The target, an ABM domain-containing protein: MITEVVQVDIKPGQEKDFEQAVEMAQSIFKRSKGWKSLEIHRSIEKPSRYRLFIKWETLESHTVDFREGPNFTEWRALVGPYFAAPPEVEHMTAIGKF

The starting binder, an antibody Fv: VH: QVQLQESGPGLVKPSETLSLTCTVSGFTRKSYVDHWVRQAPGKGLEWLGVIFQNGLTLYNTPFTSRLTISVDTSKNQFSLKLSSVTAADTAVYYCARLGDRFSYHWGQGTLVTVSS VL: EIVLTQSPDFQSVTPKEKVTITCRASQSVEDDLHWYQQKPDQSPKLLIKHVSKLVSGIPSRFSGSGSGTDFTLTINSLEAEDAATYYCQQGEILPFTFGQGTKLEIK

The predicted pose of the binder on its target:
Amino acid sequence: MITEVVQVDIKPGQEKDFEQAVEMAQSIFKRSKGWKSLEIHRSIEKPSRYRLFIKWETLESHTVDFREGPNFTEWRALVGPYFAAPPEVEHMTAIGKF
Amino acid sequence: QVQLQESGPGLVKPSETLSLTCTVSGFTRKSYVDHWVRQAPGKGLEWLGVIFQNGLTLYNTPFTSRLTISVDTSKNQFSLKLSSVTAADTAVYYCARLGDRFSYHWGQGTLVTVSS
Amino acid sequence: EIVLTQSPDFQSVTPKEKVTITCRASQSVEDDLHWYQQKPDQSPKLLIKHVSKLVSGIPSRFSGSGSGTDFTLTINSLEAEDAATYYCQQGEILPFTFGQGTKLEIK
């Protein structure tokens, strides 16, 4: 299991619309092979900045199965209009829980 | 075998509406995105638009006022309507379905001629 | 809208020679760049997905390279059946766009 960490800056004034779009995207992720969960966090210091923490069974569940499939196209169409800049994406493994 | 087949009138009069249907058979995956693409004689490929499984449509900018893409899931069909056609809309029209692992399935294409 | 510009528009080539076709994007498309082959009176056929990933059943003489804004399709030893029009296509940003095409003919 890996964590995809996405940082995205949203066009000012479109934050609620973006949040609603992510909520609507649940059906996309539920159809996606290897998807486990999604959390969305809004920055306190930078209110137009968000981080998404998306759990995937494997790295390839995200980078191949999702990224190269129709579900990515639908996701980008749904949320992409709200992006102020290209998202920054990183994959992480859990090292510990204390 | 996955097959896509375009059907509809091959001749349309100027100012009328071009209407095509794509019938999909043999597709068993749960995720897909459906596209329409056209090619005027002697010209390159032109993407027209897309319909997603949630009913959202997106159209290429020149077509936003004239193009409607719709789906009939009970018949495994998706359709194209292009209104107010002119001779410039004469083209071979292709339907295509994107599946998993960037697998595209293309129809054979159908020529539509706009002529009086 | 992302404009894709191919070079050359047309090339007459001798069998067994190496052919190179370029595609330049007006802004970064990362790795969402794909190559299609289209023969007369046929639908487009996907050759290479995501810059360099050869589609199953496509001969290994085809290869792709590049990143960001500059991409190349290479045919390493041209065969007669490779006479066709080649298109690059970006899938990074809607609307999807195609290059204007490169027509290859056999001398």

The site is mostly helical, spanning target Val64 to Pro81, with Gly69 in a loop and Arg31 alongside. Binder residues are labelled heavy or light and numbered sequentially along each chain. All structures, and the effects of each sequence change, are inferred by computation rather than measured. Each mutant is compared with its parent, the best design so far.

Heavy Phe52, in CDR-H2, rests against target Thr73, Glu74 and Ala77. Is the Phe52 to Trp mutant a weaker or stronger partner for the target?

Prediction: Weaker, it appears. The mutant cannot be placed reliably on the target, so its contacts are unknown. The larger indole may not fit where the phenyl ring sits. Phe52 stays.

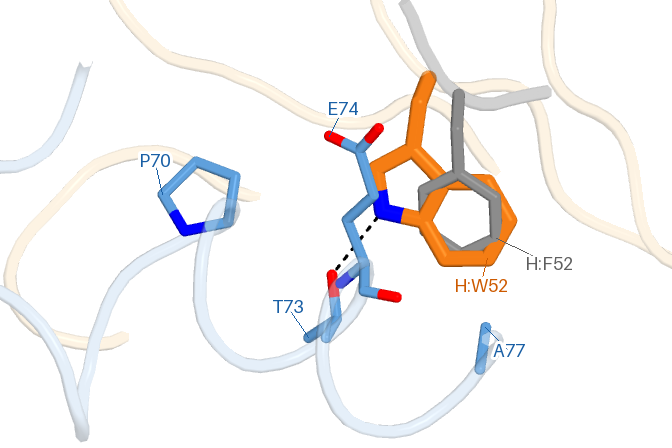
Heavy Phe52 to Trp, with the old side chain gray, the new one orange, and target Pro70, Thr73, Glu74 and Ala77 blue. Each close-up shows one of several predicted models, with close polar atoms joined by dashes; the discussion ignores those that don't recur across predictions.

Heavy Lys30, in CDR-H1, grazes target Lys30 and Arg31. Is heavy Lys30 to Gln positive, negative or null for affinity?

Prediction: Null, most likely. Glutamine settles against target Arg31 and removes a positive charge near two others, but this position seems too peripheral to matter. The parent stands.

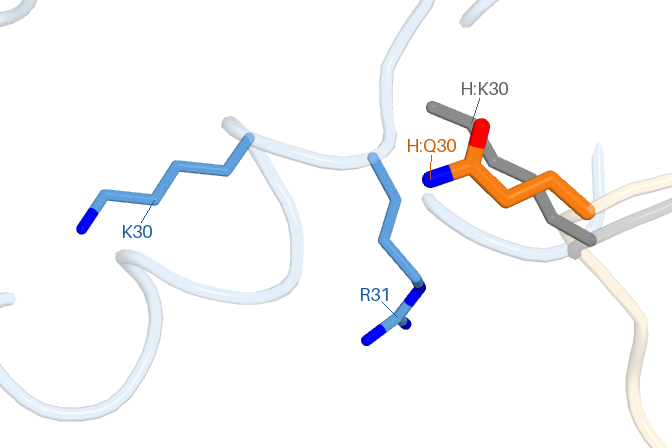
Heavy Lys30 to Gln, with target Lys30 and Arg31.

Heavy Gly99, in CDR-H3, lightly touches target Glu68, Gly69 and Pro70, while light Lys49, in the framework, brushes target Glu68. After heavy Gly99 to Lys and light Lys49 to Tyr, does the binder attach better?

Prediction: No, it attaches less well. No dependable binding pose emerges. A long side chain in place of glycine may crowd target Pro70, though either replacement could be responsible. Neither is kept.

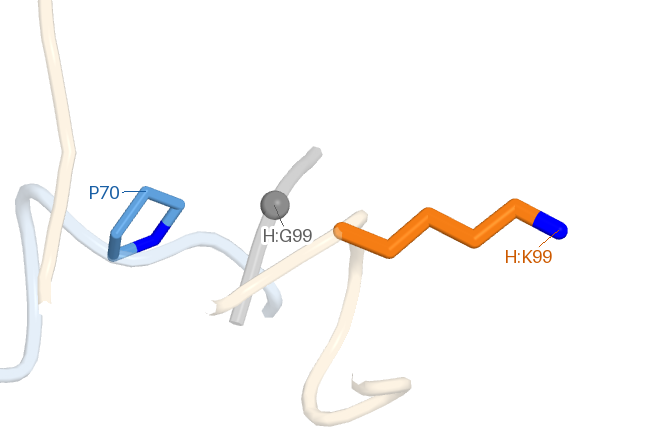
Heavy Gly99 to Lys, laid onto the parent's pose, with target Pro70.

Light Asp32, in CDR-L1, forms a salt bridge with target Arg67. Does Asp32 to Phe do anything to binding at all?

Prediction: Yes, it strengthens it. The ring lies against target Arg67 and Phe72. Light Glu30 gains a salt bridge to that arginine, while light Glu92 loses one. An aromatic face probably suits the flat arginine head and the nearby ring, with neighbouring acids still balancing the charge. This mutant becomes the parent.

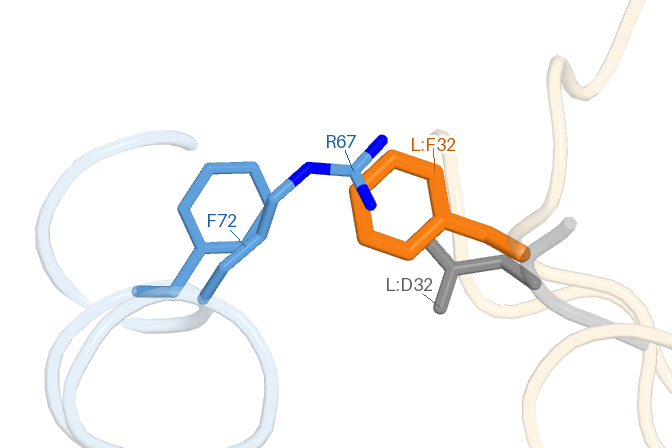
Light Asp32 to Phe, with target Arg67 and Phe72.

Heavy Asp100, in CDR-H3, skims target Glu68 and Pro70, and light Phe32 covers target Arg67 and Phe72. Do heavy Asp100 to Trp and light Phe32 to Asp make a weaker or stronger partner?

Prediction: Far weaker, it appears. The pose becomes uncertain. Giving up the phenylalanine presumably costs its earlier gain, and the bulky tryptophan may add crowding, although it is not tested alone. Both replacements are dropped.

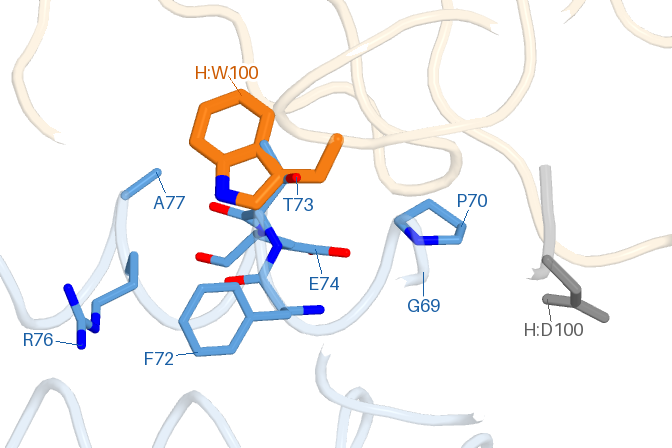
Heavy Asp100 to Trp, laid onto the parent's pose, with target residues including Gly69, Pro70, Phe72 and Thr73.

Heavy Ser31, in CDR-H1, hydrogen-bonds to target Asn71. Would you rate Ser31 to Asn as positive, negative or null for affinity?

Prediction: Null, most likely. Asparagine keeps the bond and adds some packing against the same residue. Either small polar side chain seems adequate, and Ser31 remains.

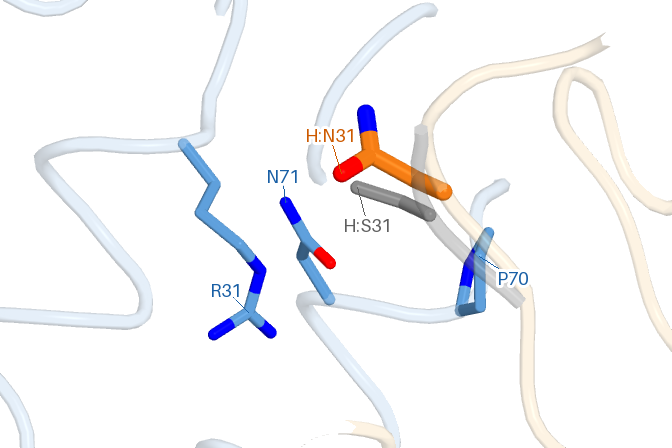
Heavy Ser31 to Asn, with target Arg31, Pro70 and Asn71.

Heavy Asn54, in CDR-H2, hydrogen-bonds to target Glu74. Could you say whether, after Asn54 to Ser, the binder attaches better than before?

Prediction: Yes, it attaches better. Serine bonds to the same glutamate, while heavy Leu98 loses its packing against target Pro70. A shorter donor may fit more comfortably, but the contacts do not clearly explain the gain. Ser54 is carried forward.

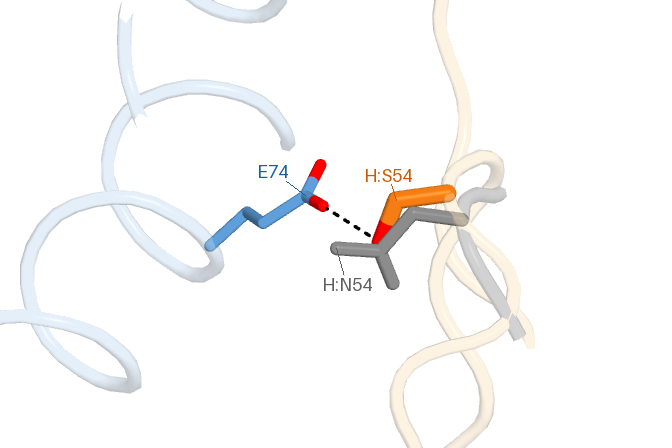
Heavy Asn54 to Ser, with target Glu74.

Heavy Phe52 still spans target Thr73, Glu74 and Ala77. Does Phe52 to Leu affect binding at all?

Prediction: Yes, it weakens it. Leucine reaches only target Glu74, and heavy Leu56 loses its packing against target Leu78, although heavy Ser54 gains a backbone hydrogen bond with target Glu74. Since tryptophan also fares worse, this stretch of helix seems to favor a ring of phenylalanine's size. The parent is retained.

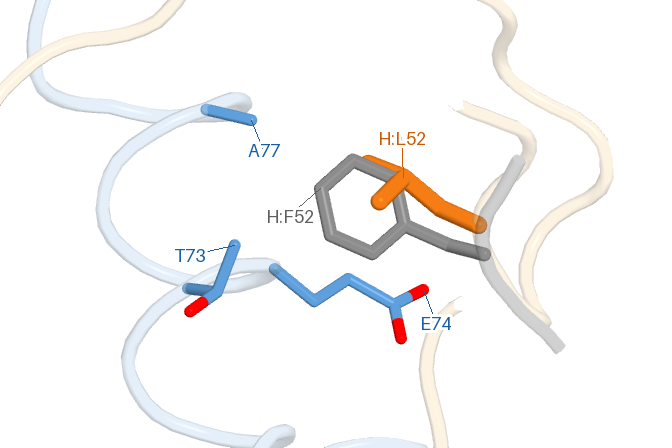
Heavy Phe52 to Leu, with target Thr73, Glu74 and Ala77.

Light Glu30, in CDR-L1, pairs with the charge of target Arg67. Is the Glu30 to Asp mutant a weaker or stronger partner?

Prediction: Apparently neither. The shorter acid keeps the salt bridge, which suggests that its exact reach matters little here. Glu30 stays.

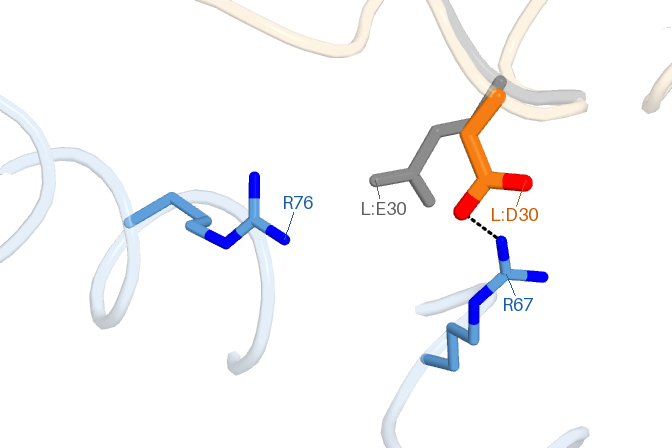
Light Glu30 to Asp, with target Arg67 and Arg76.

Heavy Leu58, in CDR-H2, sits against target Ala77. Is Leu58 to Lys positive, negative or null for affinity?

Prediction: Positive, most likely. Lysine only grazes the alanine and forms no new bond, so the contacts leave the gain unexplained. A charged side chain may simply suit a partly exposed position. Lys58 joins the parent.

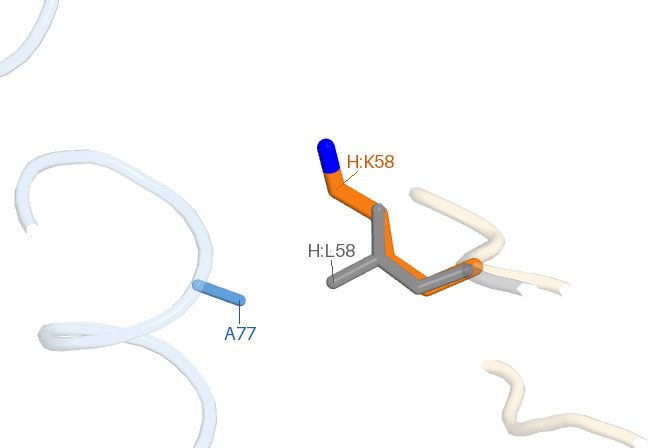
Heavy Leu58 to Lys, with target Ala77.

Heavy Ser54 hydrogen-bonds to target Glu74, and light Lys53, in CDR-L2, lies against target Glu68 in a salt bridge. After heavy Ser54 to Arg and light Lys53 to His, does the binder attach better?

Prediction: No, it attaches less well. Arginine bonds to target Ser27 instead and presses against target Arg31, a like charge, while histidine scarcely reaches target Glu68. Heavy Gln53 loses its packing against target Arg31, though heavy Arg101 gains a backbone bond to target Glu68. Repulsion and the missing salt bridge could both contribute. Neither replacement is kept.

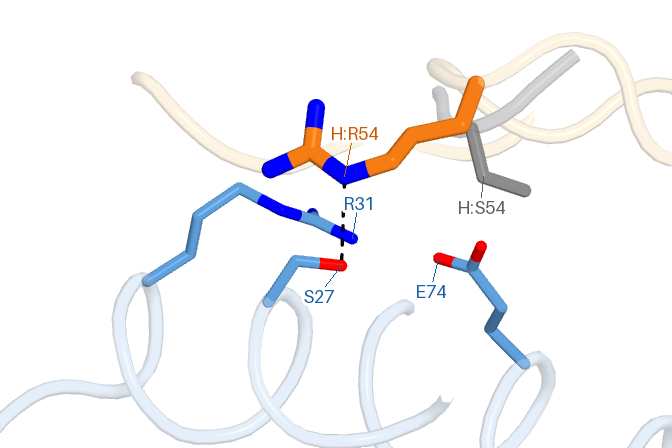
Heavy Ser54 to Arg, with target Ser27, Arg31 and Glu74.

Heavy Gly99 makes only glancing contact with target Gly69 and Pro70. Does Gly99 to Ala do anything to binding?

Prediction: Yes, it weakens it greatly. With just one added methyl group, the binder has no reliable placement. There may be no room beside target Pro70, or CDR-H3 may need a backbone shape that only glycine readily adopts. Gly99 remains.

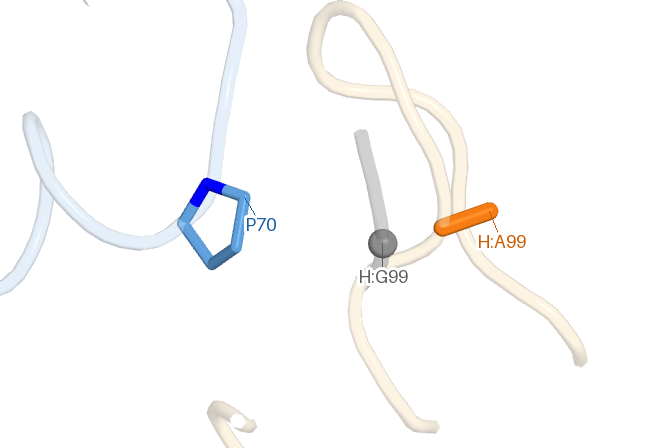
Heavy Gly99 to Ala, laid onto the parent's pose, with target Pro70.

Heavy Lys30 lies just within reach of target Lys30 and Arg31. Does heavy Lys30 to Asp make a weaker or stronger partner?

Prediction: Apparently neither. Despite its complementary charge, aspartate finds no lasting contact, while heavy Ser31 gains packing against target Pro70. Positive, neutral and negative residues fare alike, so the position probably contributes little. The parent is unchanged.

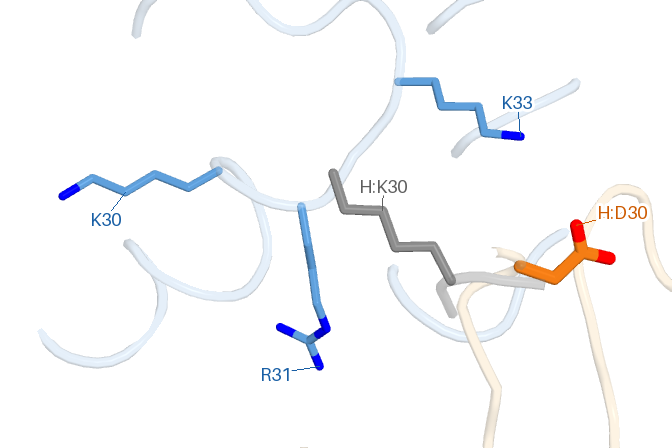
Heavy Lys30 to Asp, with target Lys30, Arg31 and Lys33.

Heavy Gly99 brushes target Gly69 and Pro70, and light Asp31, in CDR-L1, forms a salt bridge with target Arg67. Together, are heavy Gly99 to Arg and light Asp31 to Glu positive, negative or null for affinity?

Prediction: Strongly negative, most likely. There is no trustworthy pose to inspect. Losing the glycine is the likelier cause, since alanine alone is so costly there, but the effect of the longer acid is unknown. Both are discarded.

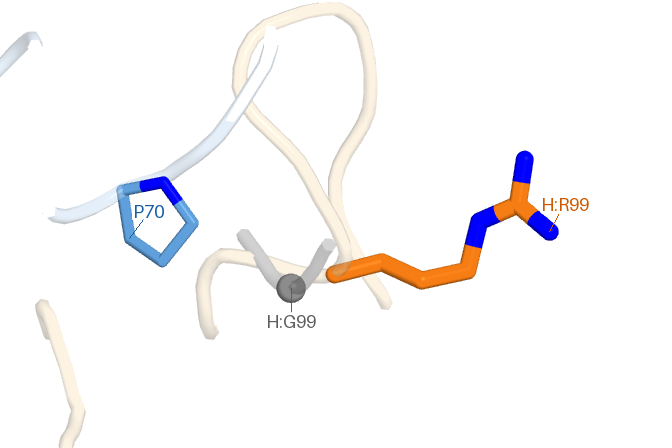
Heavy Gly99 to Arg, laid onto the parent's pose, with target Pro70.

Heavy Gln53, in CDR-H2, leans on target Arg31 and hydrogen-bonds to it. After Gln53 to Ile, does the binder attach better than before?

Prediction: No, about as before. Isoleucine makes no consistent contact, and heavy Ser31 loses its bond to target Asn71. These polar bonds may be worth little because water can replace them. Gln53 stays.

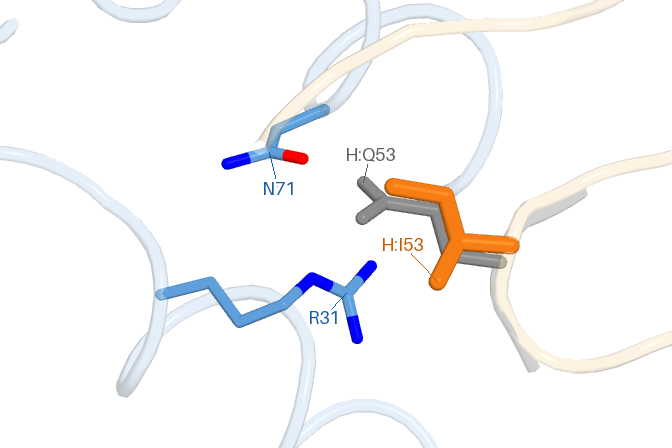
Heavy Gln53 to Ile, with target Arg31 and Asn71.

Heavy Leu56, in CDR-H2, nestles against target Leu78. Does Leu56 to Trp change binding at all?

Prediction: Not really, it is neutral. Tryptophan covers target Glu74, Ala77 and Leu78 and hydrogen-bonds to the glutamate, and heavy Ser54 gains a bond to target Ser27. Why the added contacts bring no benefit is unclear. The parent keeps Leu56.

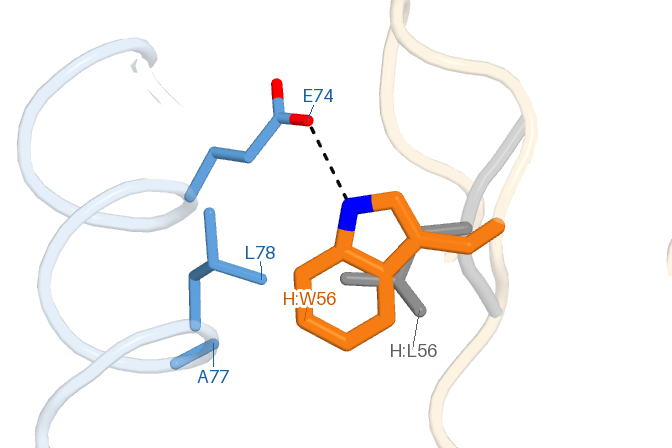
Heavy Leu56 to Trp, with target Glu74, Ala77 and Leu78.

Heavy Val33, in CDR-H1, rests on target Pro70, and heavy Phe102, in CDR-H3, shares a backbone-to-backbone hydrogen bond with target Glu68. Do Val33 to Asn and Phe102 to Trp make a weaker or stronger partner?

Prediction: Stronger, it appears. Asparagine keeps the packing and adds a hydrogen bond to the backbone of target Pro70. Tryptophan preserves the bond to target Glu68, and heavy Arg101 gains another to the same backbone. These bonds plausibly anchor both sides of target Gly69, but neither replacement can be credited alone. Both are kept.

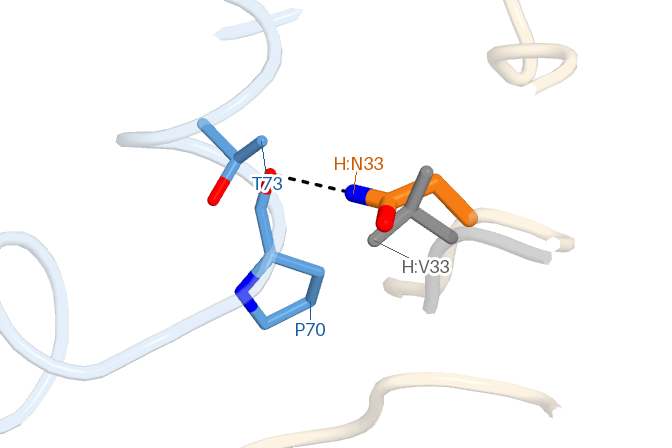
Heavy Val33 to Asn, with target Pro70 and Thr73.

This last mutant is the best design overall, with a confidently modelled interface and far better predicted binding than the start. It carries light Asp32 to Phe, plus heavy Val33 to Asn, Asn54 to Ser, Leu58 to Lys and Phe102 to Trp.

Its sequence: VH: QVQLQESGPGLVKPSETLSLTCTVSGFTRKSYNDHWVRQAPGKGLEWLGVIFQSGLTKYNTPFTSRLTISVDTSKNQFSLKLSSVTAADTAVYYCARLGDRWSYHWGQGTLVTVSS VL: EIVLTQSPDFQSVTPKEKVTITCRASQSVEDFLHWYQQKPDQSPKLLIKHVSKLVSGIPSRFSGSGSGTDFTLTINSLEAEDAATYYCQQGEILPFTFGQGTKLEIK

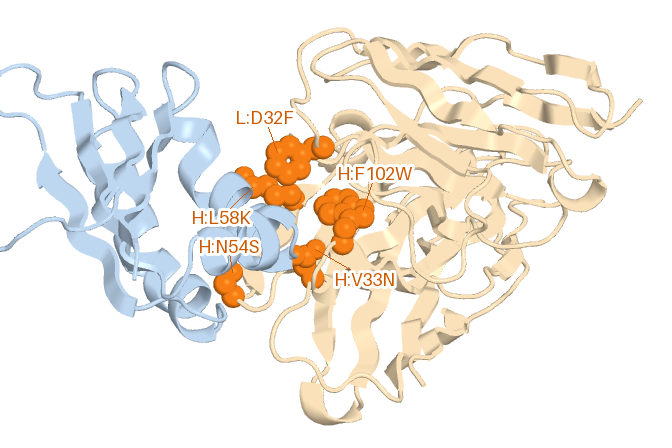
The whole final complex, with the target pale blue, the binder pale orange and side chains that differ from the start as orange spheres.

For this target, the predictions favor aromatic packing surrounded by matched charges. In the light chain, that means Phe32 against target Arg67 and Phe72, with acids at positions 30 and 31 pairing with the arginine. Light Glu92 meets target Arg76, and light Lys53 meets target Glu68.

In the heavy chain, they favor glycine at 99 beside target Pro70, phenylalanine at 52 across target Thr73, Glu74 and Ala77, and a small hydrogen-bond donor, serine, at 54. Heavy Asn33 and Trp102 are favored as a pair, bonding to the backbone of target Pro70 and Glu68, and heavy Lys58 is preferred to leucine for unclear reasons. Heavy positions 30, 31, 53 and 56 tolerate the replacements tried.

The predictions argue against any side chain at heavy 99, and against leucine or tryptophan at heavy 52. On the less certain evidence of paired replacements, they also discourage bulk at heavy 100, a positive charge at heavy 54 near target Arg31, and giving up the salt bridge at light 53.